A tryptophan on a helix, with other aromatic and charged residues around it, marked the site considered here on the target, a bacterial ABM domain-containing protein. The binder was an antibody Fv.

Target sequence: MFRVIYEWRVPVDKMDEFQKVWRSTTDSIHHTVEGALGSFMLNSIEKPEKVLTIAKWRSRQDWELFWENSNPEKMQKMREIAERISVESFDEIEDRTKS

Starting Fv: VH: EVQLVQSGAEVKKPGESLKISCKGSGYTFTSFNIGWVRQMPGKGLEWMGIIYPKKSHTRYSPSFQGQVTISADKSITTAYLQWSSLKASDTAMYYCARGRAFPSTGFDHWGQGTLVTVSS VL: DIVMTQTPLSSPVTLGQPASISCRSSQSLVNVWGINSLYWLQQRPGQPPRLLIYEASNRFSGVPDRFSGSGAGTDFTLKISRVEAEDVGVYYCMQKMNGLITFGGGTKVEIK

Predicted starting complex, target first:
């Protein structure tokens, strides 16, 4: 499995709007893009404006193809609401969480 | 060392078919895309298209859509550019180049070029 | 299609002096990820192109620090702080938006 972690700075008064736009965007990607397996969102307790969105992908190439060839309007809307601080990609070594 | 080695120069007549090659080595071939770029004599660079070799996903410049075929054989780490019927206006230098999607480096390694001459 | 316009067409420069090359796009090159999808290439006489700058401002591995890229949106600049004899050639900007690629017309840098 392949993971991508996006770090965002989201103004506190725009958090609900950001979550709504993110939910719509991630649902669209999951239903339409090959290899997209969904995403979840974390908001830091210690730093109220810090948000991580963590995507799961079947493979690195599925995500890279999406990265280079996507033009979803809703991702632009996410950037209008919040600042994306970083993007980092990972190979998932092991998942020992309970589902 | 990353290398892209292209097939040798070609002299052809109008109406003939041609398939030129670009062999990648020194890296994981299926982890990068391969683009093809035309340079007409004394002119600038023109992007023709790109292939993602792992799933053979291709994308063409609108100017070259239907004019050429881009393909790859990942078992021999080779990409191809192909014409079914050459024209004199296809006389040019043709480069292959590899690129990374993330971070996007554009075209970070280039082949030596293949000169194609099409004349009566 | 996104049109890339380079100026000047030719830049004669005295050895050791700076050179500046401009690239303007017909549309914003800020992609959905917030990245300026603009690249600079160098083509020395008789050689294939080589990558200098990616994503507007990042030097590629092995590129001397006398090369720098700047700009955002529609206006971009490549600077050579001190031109050397080996810098003679044609410089191209390149954009990669939505899986499509176009090049600028090129700028010839030469020693006068």
């Amino acid at each position: 499995m392949f993971r991508v972690i996006y770090e965002w700075r989201v103004p506190v008064d725009k958090m609900d709007e950001f979550q709504k736009v993110w939910r719509s965007t991630t649902d669209s990607i999951h239903h339409t893009v090959e290899g997209a397996l969904g995403s979840f969102m974390l908001n830091s307790i210690e730093k109220p404006e810090k948000v991580l969105t963590i995507a799961k992908w079947r493979s690195r190439q599925d995500w890279e193809l999406f990265w280079e060839n996507s033009n979803p309007e809703k991702m632009q809307k996410m950037r209008e609401i919040a600042e994306r601080i970083s993007v980092e990609s990972f190979d998932e070594i092991e998942d020992r969480t309970k589902s | 060392e990353v290398q892209l080695v292209q097939s040798g120069a070609e002299v052809k007549k109008p109406g003939e078919s041609l398939k030129i090659s670009c062999k990648g080595s020194g890296y994981t071939f299926t982890s990068f895309n391969i683009g093809w770029v035309r340079q007409m004599p004394g002119k600038g660079l023109e992007w023709m298209g790109i292939i993602y070799p792992k799933k053979s996903h291709t994308r063409y410049s609108p100017s070259f859509q239907g004019q050429v075929t881009i393909s790859a054989d990942k078992s021999i780490t080779t990409a191809y550019l192909q014409w079914s019927s050459l024209k004199a206006s296809d006389t040019a230098m043709y480069y292959c180049a590899r690129g990374r999607a993330f971070p996007s480096t554009g075209f970070d390694h280039w082949g030596q070029g293949t000169l194609v001459t099409v004349s009566s | 299609d996104i049109v890339m316009t380079q100026t000047p067409l030719s830049s004669p420069v005295t050895l050791g002096q700076p050179a500046s090359i401009s690239c303007r796009s017909s549309q914003s090159l800020v992609n959905v990820w917030g990245i300026n999808s603009l690249y600079w290439l160098q083509q020395r006489p008789g050689q294939p192109p080589r990558l200098l700058i990616y994503e507007a401002s990042n030097r590629f591995s092995g590129v001397p620090d006398r090369f720098s890229g700047s700009g955002a949106g529609t206006d971009f600049t490549l600077k050579i702080s001190r031109v050397e004899a080996e810098d003679v050639g044609v410089y191209y900007c390149m954009q990669k938006m939505n899986g499509l690629i176009t090049f600028g017309g090129g700028t010839k840098v030469e020693i006068k």

That tryptophan was W67. Target residues carry no prefix, while H: and L: mark the antibody's heavy and light chains, each numbered sequentially. All structures and effects came from computation, and none from experiment. Each mutant was built on and compared with the baseline, the best design up to that point.

## Mutant 1

H:S104→G in CDR-H3 was paired with L:V32→F in CDR-L1. The starting Fv had no reliable pose, so the old residues' contacts were unknown. The pair was predicted to weaken binding and was dropped. The mutant's placement was also uncertain, leaving no structural explanation.

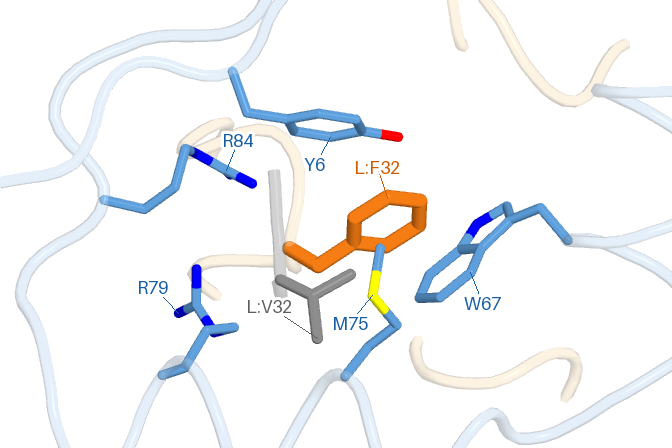
L:V32→F near target Y6, W67 and M75 (blue), with the old side chain gray, the new one orange and the old binder laid onto the new pose. These views use one predicted model apiece and draw its polar contacts as dashes; some don't hold up in repeat predictions, and the text doesn't count them.

## Mutant 2

H:F102→R exchanged a CDR-H3 ring for a positive charge, and L:N98→F added a ring to CDR-L3. Neither old residue had known partners. This mutant underperformed in silico, with no dependable pose to show why, and the start remained the baseline.

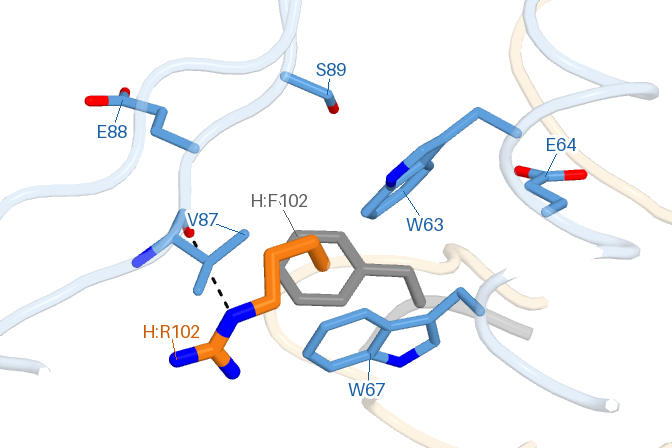
H:F102→R beside target W63, W67 and V87.

## Mutant 3

L:V32→I and, in CDR-L3, L:K96→R were conservative substitutions at positions without assigned contacts. The modelled interaction got weaker, and both were discarded. Placement again remained unresolved.

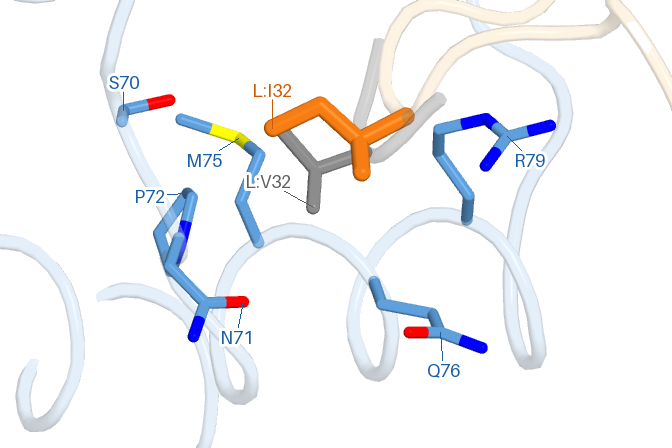
L:V32→I near target P72, M75 and R79.

## Mutant 4

H:Y52→D replaced a CDR-H2 tyrosine, its contacts unknown, with a short acid. This was predicted to strengthen binding and became the baseline. The Fv now took a credible pose, in which H:D52 lay against R60 and formed a salt bridge with it. That charge pair, unavailable to tyrosine, probably helped locate the heavy chain.

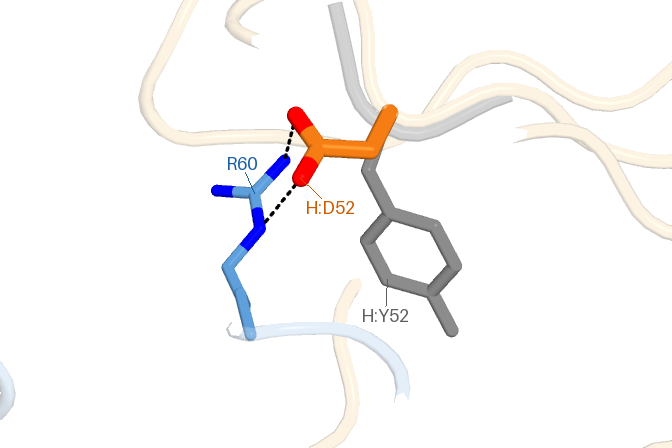
H:Y52→D beside target R60, with the old binder laid onto the new pose.

## Mutant 5

H:F32→P in CDR-H1 accompanied H:P53→K and H:H57→Y in CDR-H2. H:F32 and H:P53 had grazed R60, while H:H57 had brushed S59 and Q61. The combination was predicted to impair binding severely and was rejected. No reliable pose remained. Adding and removing prolines may have reshaped the loops, or the lysine may have repelled R60.

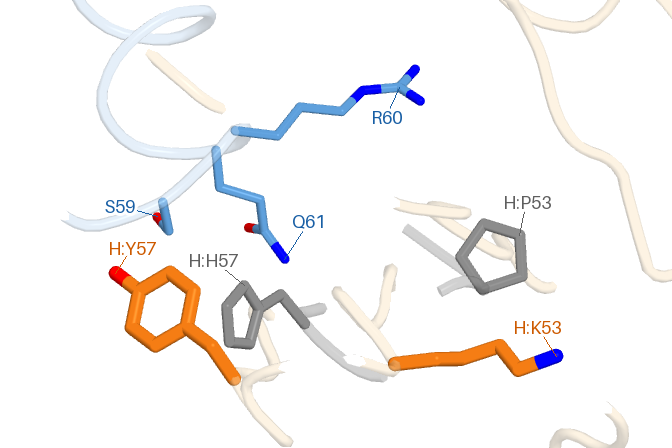
H:H57→Y and H:P53→K near target S59, R60 and Q61.

## Mutant 6

H:R100→E reversed the charge of a CDR-H3 residue that only skimmed E64. Predicted binding was essentially unchanged, so the baseline stood. The glutamate found no steady partner. Elsewhere, L:W33 gained contacts with R84 and V87, and L:M97 with E68, while H:T30 and H:D52 lost some hold on R60. These shifts may have cancelled out.

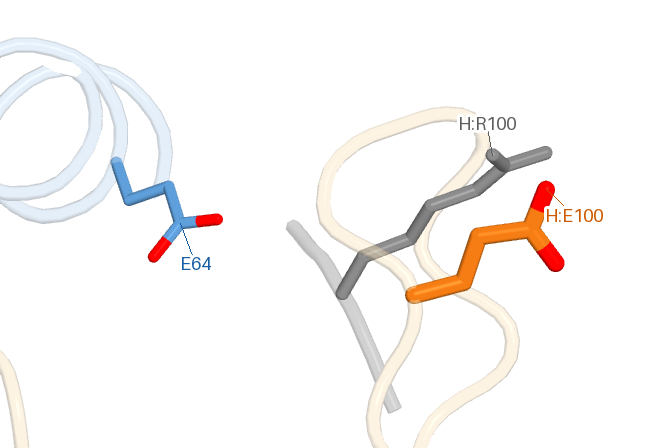
H:R100→E beside target E64.

## Mutant 7

H:H57→D and L:W33→D put an acid in each chain. The histidine had lightly touched S59 and Q61, whereas the CDR-L1 tryptophan had rested on Y6, W8, W67, M75, R79 and R84. The mutant outperformed the baseline in silico and replaced it.

H:D57 settled against Q61, and L:D33 stayed on W67 while forming a salt bridge with R84. H:A101 also reached E68 and L:M97 reached N69, although L:G99 lost its backbone hydrogen bond to E68. The new charge pair plausibly compensated for the lost aromatic surface.

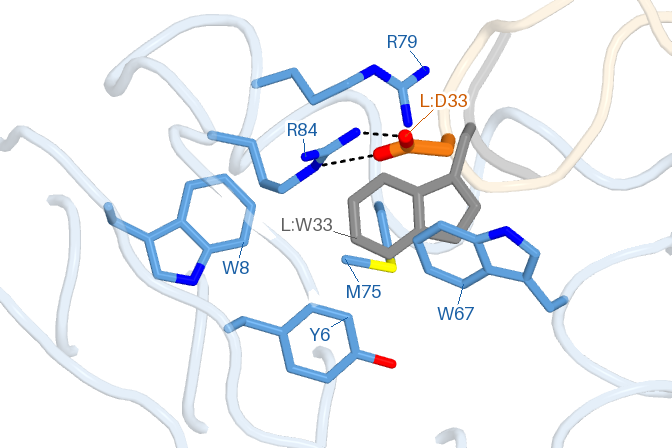
L:W33→D among target Y6, W8, W67 and R84.

## Mutant 8

L:V32→H was combined with L:K96→N. The valine had lain against F66, W67 and N69, its backbone hydrogen-bonding to N69 and R79, and the lysine had formed a salt bridge with E68. The modelled interaction got much weaker, and the pair was set aside. The pose became uncertain, perhaps because E68 lost its countercharge or because histidine fitted poorly against the aromatic residues.

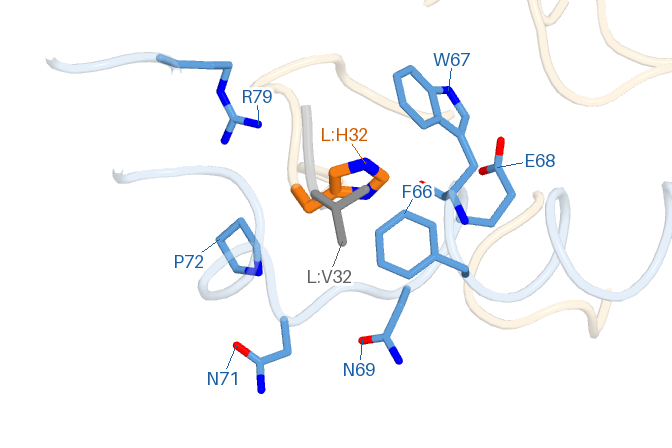
L:V32→H near target F66, W67, N69 and R79.

## Mutant 9

L:D33→W restored tryptophan in place of the aspartate that touched W67 and paired with R84. The substitution was predicted to diminish binding, so aspartate stayed.

The ring covered Y6, W8, W67, M75, R84 and V87, and the residue made a backbone hydrogen bond to R84. However, the salt bridge disappeared, as did the contacts of H:A101 with E68 and L:M97 with N69. In this background, broader packing apparently did not repay those losses.

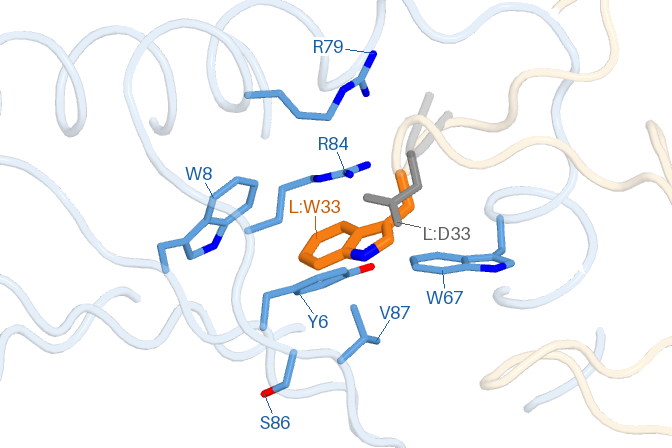
L:D33→W among target Y6, W8, W67, R84 and V87.

## Mutant 10

H:F102→V, L:V32→S and L:D33→R all altered neighbours of W67. The phenylalanine had also touched W63 and V87, the valine F66, N69 and R79, and the aspartate R84. This mutant underperformed badly in silico and was not kept. It had no trustworthy pose. Smaller side chains probably left W67 less covered, and arginine may have repelled R84.

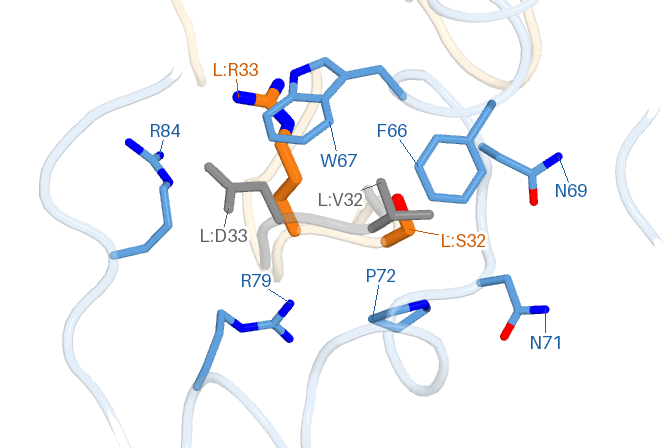
L:V32→S and L:D33→R near target F66, W67 and R84, with the mutant laid onto the earlier pose.

## Mutant 11

H:D52→E, H:P53→F and H:F102→W each enlarged a side chain. The aspartate had paired with R60, the proline had grazed it, and the phenylalanine had leaned on W63, W67 and V87. Together they were predicted to weaken binding greatly, and the baseline held. The Fv could no longer be placed reliably. Crowding was a plausible cause, though no single substitution could be blamed.

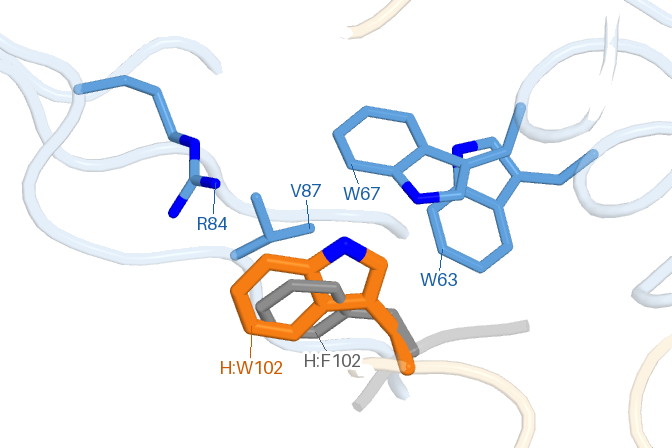
H:F102→W near target W63, W67 and V87, with the mutant laid onto the earlier pose.

## Mutant 12

H:F102→L came with L:D33→W and L:S37→L in CDR-L1. The phenylalanine had contacted W63, W67 and V87, the aspartate W67 and R84, and the serine nothing consistently. The set was predicted to boost binding, and all three were carried forward.

H:L102 kept the ring's partners and added E88 and S89, while L:L37 reached E68. L:W33 again spread over Y6, W8, W67, M75, R84 and V87, and L:N31 gained a hydrogen bond to the W67 backbone. Some packing on E68, N69 and P72 was lost elsewhere. Since tryptophan alone had underperformed, the leucines probably either outweighed its cost or changed how it fitted.

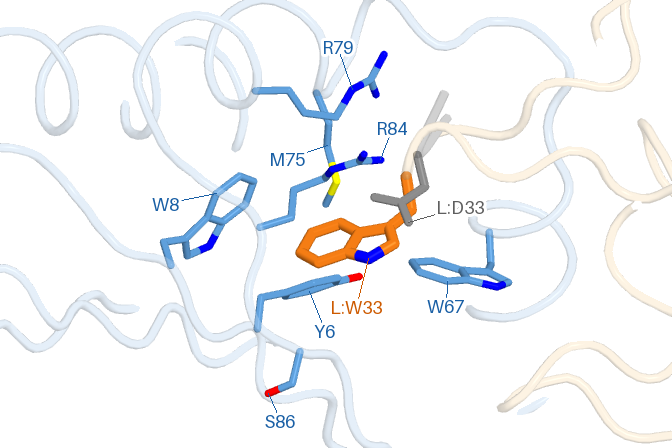
L:D33→W among target Y6, W8, W67, M75 and R84.

## Mutant 13

H:R59→G and L:K96→N each removed a positive charge. The CDR-H2 arginine had stretched along Q61 and L65, and the lysine had paired with E68. The modelled interaction got far weaker, and neither was retained. As in mutant 8, no dependable pose survived. This suggested that the E68 salt bridge mattered, although L:K96→N was never tested alone.

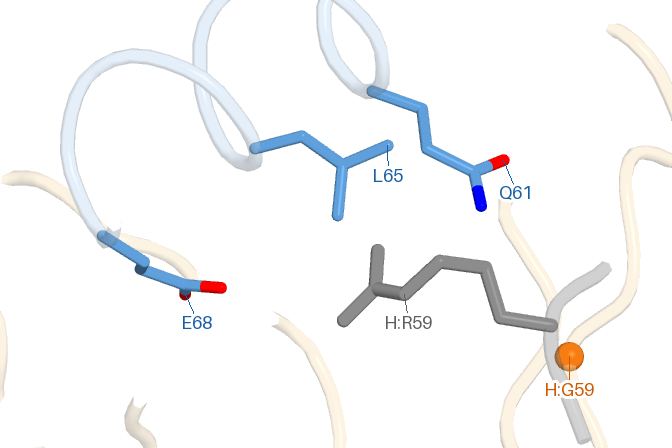
H:R59→G near target Q61, L65 and E68.

## Mutant 14

L:L37→N exchanged the leucine resting on E68 for a polar residue of similar size. It was predicted to impair binding, so leucine remained. Asparagine scarcely reached E68, and L:M97 lost its contact with N69. Glutamate has a hydrocarbon stem below its charge, which leucine probably covered better.

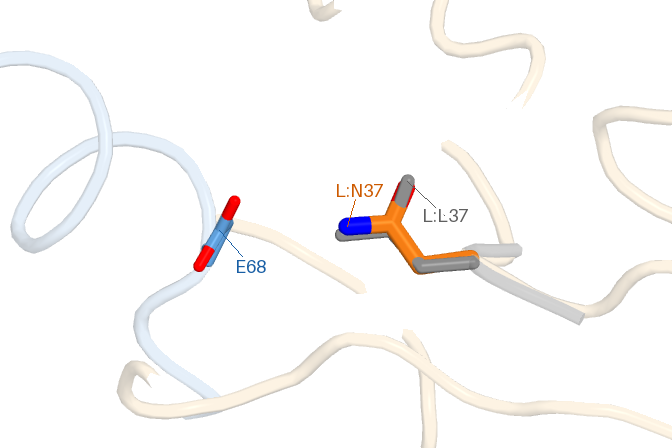
L:L37→N beside target E68.

## Mutant 15

L:N31→V and L:V32→W changed adjacent CDR-L1 residues. The asparagine had hydrogen-bonded to the W67 backbone, and the valine had touched F66 and W67, with a backbone hydrogen bond to R79. The mutant underperformed in silico and was dropped.

L:V31 met E68, and L:W32 extended to N71, P72 and M75. Both original hydrogen bonds vanished, however, and L:W33 lost its contact with Y6 and its backbone bond to R84. The added bulk seemed to disturb the loop's fit.

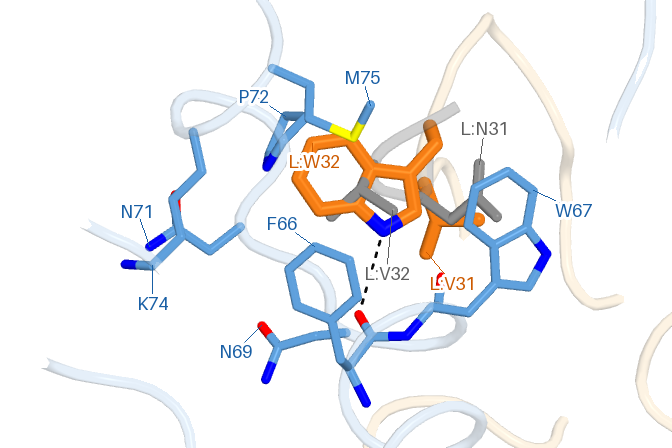
L:V32→W and L:N31→V near target F66, W67, P72 and M75.

## Mutant 16

H:K55→L, H:A101→K and L:K96→H were made together. H:K55 had hydrogen-bonded to the R58 backbone, H:A101 had sat against W63 and E64, and L:K96 had paired with E68. The trio was predicted to diminish binding sharply and was discarded. With the pose unresolved, lost polar bonds and crowding at H:101 were both possible explanations.

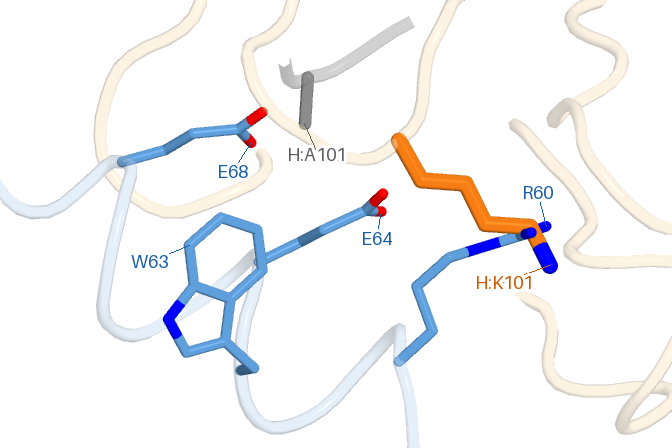
H:A101→K near target R60, W63 and E64, with the mutant laid onto the earlier pose.

## Mutant 17

H:A101→Y was paired with L:V30→T. The alanine had nestled against W63 and E64, while the valine had only brushed N69 and S70. The modelled interaction became much weaker, leaving the baseline in place.

Tyrosine kept alanine's partners and also touched and hydrogen-bonded to R60, while threonine remained peripheral. These contacts did not explain the drop. Together with mutant 16, the result hinted that H:101 had little room for bulk.

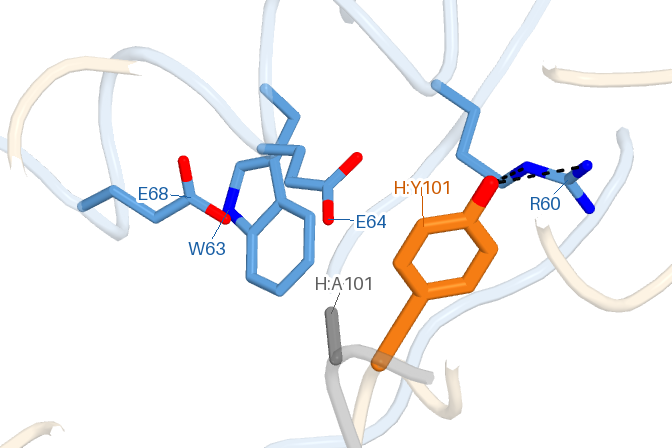
H:A101→Y near target R60, W63, E64 and E68.

## Mutant 18

H:L102→F returned phenylalanine to the position where leucine touched W63, W67, V87, E88 and S89. This was predicted to weaken binding, and leucine was kept. The ring held only W67 and V87, despite gains elsewhere in the heavy chain. This isolated comparison suggested that a branched side chain fitted between helix and strand better than a flat ring.

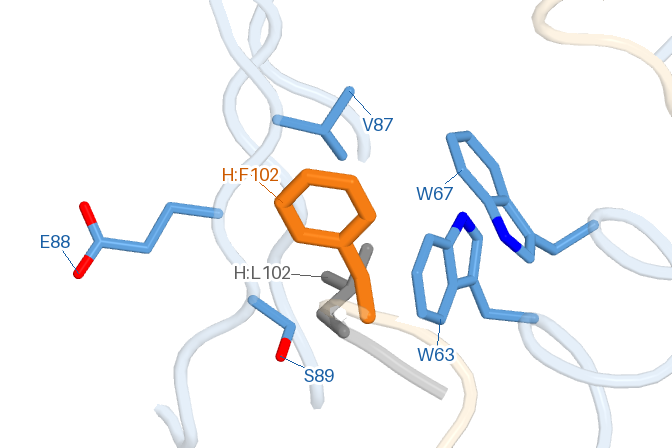
H:L102→F among target W63, W67, V87, E88 and S89.

## The design and its site

Mutant 12 was the best design overall, differing from the start by H:Y52→D, H:H57→D, H:F102→L and L:S37→L. It far outperformed the start in silico, and its interface was predicted with moderate confidence.

Final Fv: VH: EVQLVQSGAEVKKPGESLKISCKGSGYTFTSFNIGWVRQMPGKGLEWMGIIDPKKSDTRYSPSFQGQVTISADKSITTAYLQWSSLKASDTAMYYCARGRALPSTGFDHWGQGTLVTVSS VL: DIVMTQTPLSSPVTLGQPASISCRSSQSLVNVWGINLLYWLQQRPGQPPRLLIYEASNRFSGVPDRFSGSGAGTDFTLKISRVEAEDVGVYYCMQKMNGLITFGGGTKVEIK

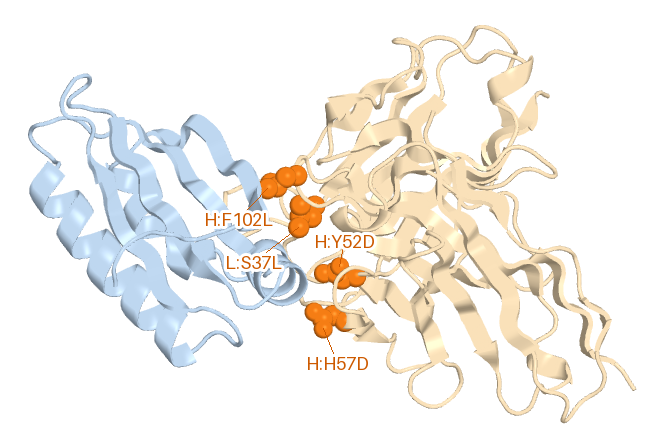
The whole final complex, with the target pale blue, the binder pale orange and side chains that differ from the start as orange spheres.

The predictions favored hydrophobic side chains of fitting shape around W67, notably leucine at H:102 and valine at L:32, beside a hydrogen bond from L:N31. L:33 could either pair with R84 as aspartate or cover the Y6 and W8 patch as tryptophan. Aspartate won the direct comparison, although the best design carried tryptophan.

They also favored complementary charges around that core: aspartate at H:52 for R60 and, on less direct evidence, lysine at L:96 for E68, with leucine at L:37 alongside. H:D57 and H:R59 lay against Q61, though neither was tested alone.

The predictions argued against asparagine at L:37 and phenylalanine at H:102. Combined substitutions further cautioned against bulk at H:101 or L:32, replacing H:P53, and removing the charge at L:96. Larger side chains sometimes touched more of the target while predicted binding still fell.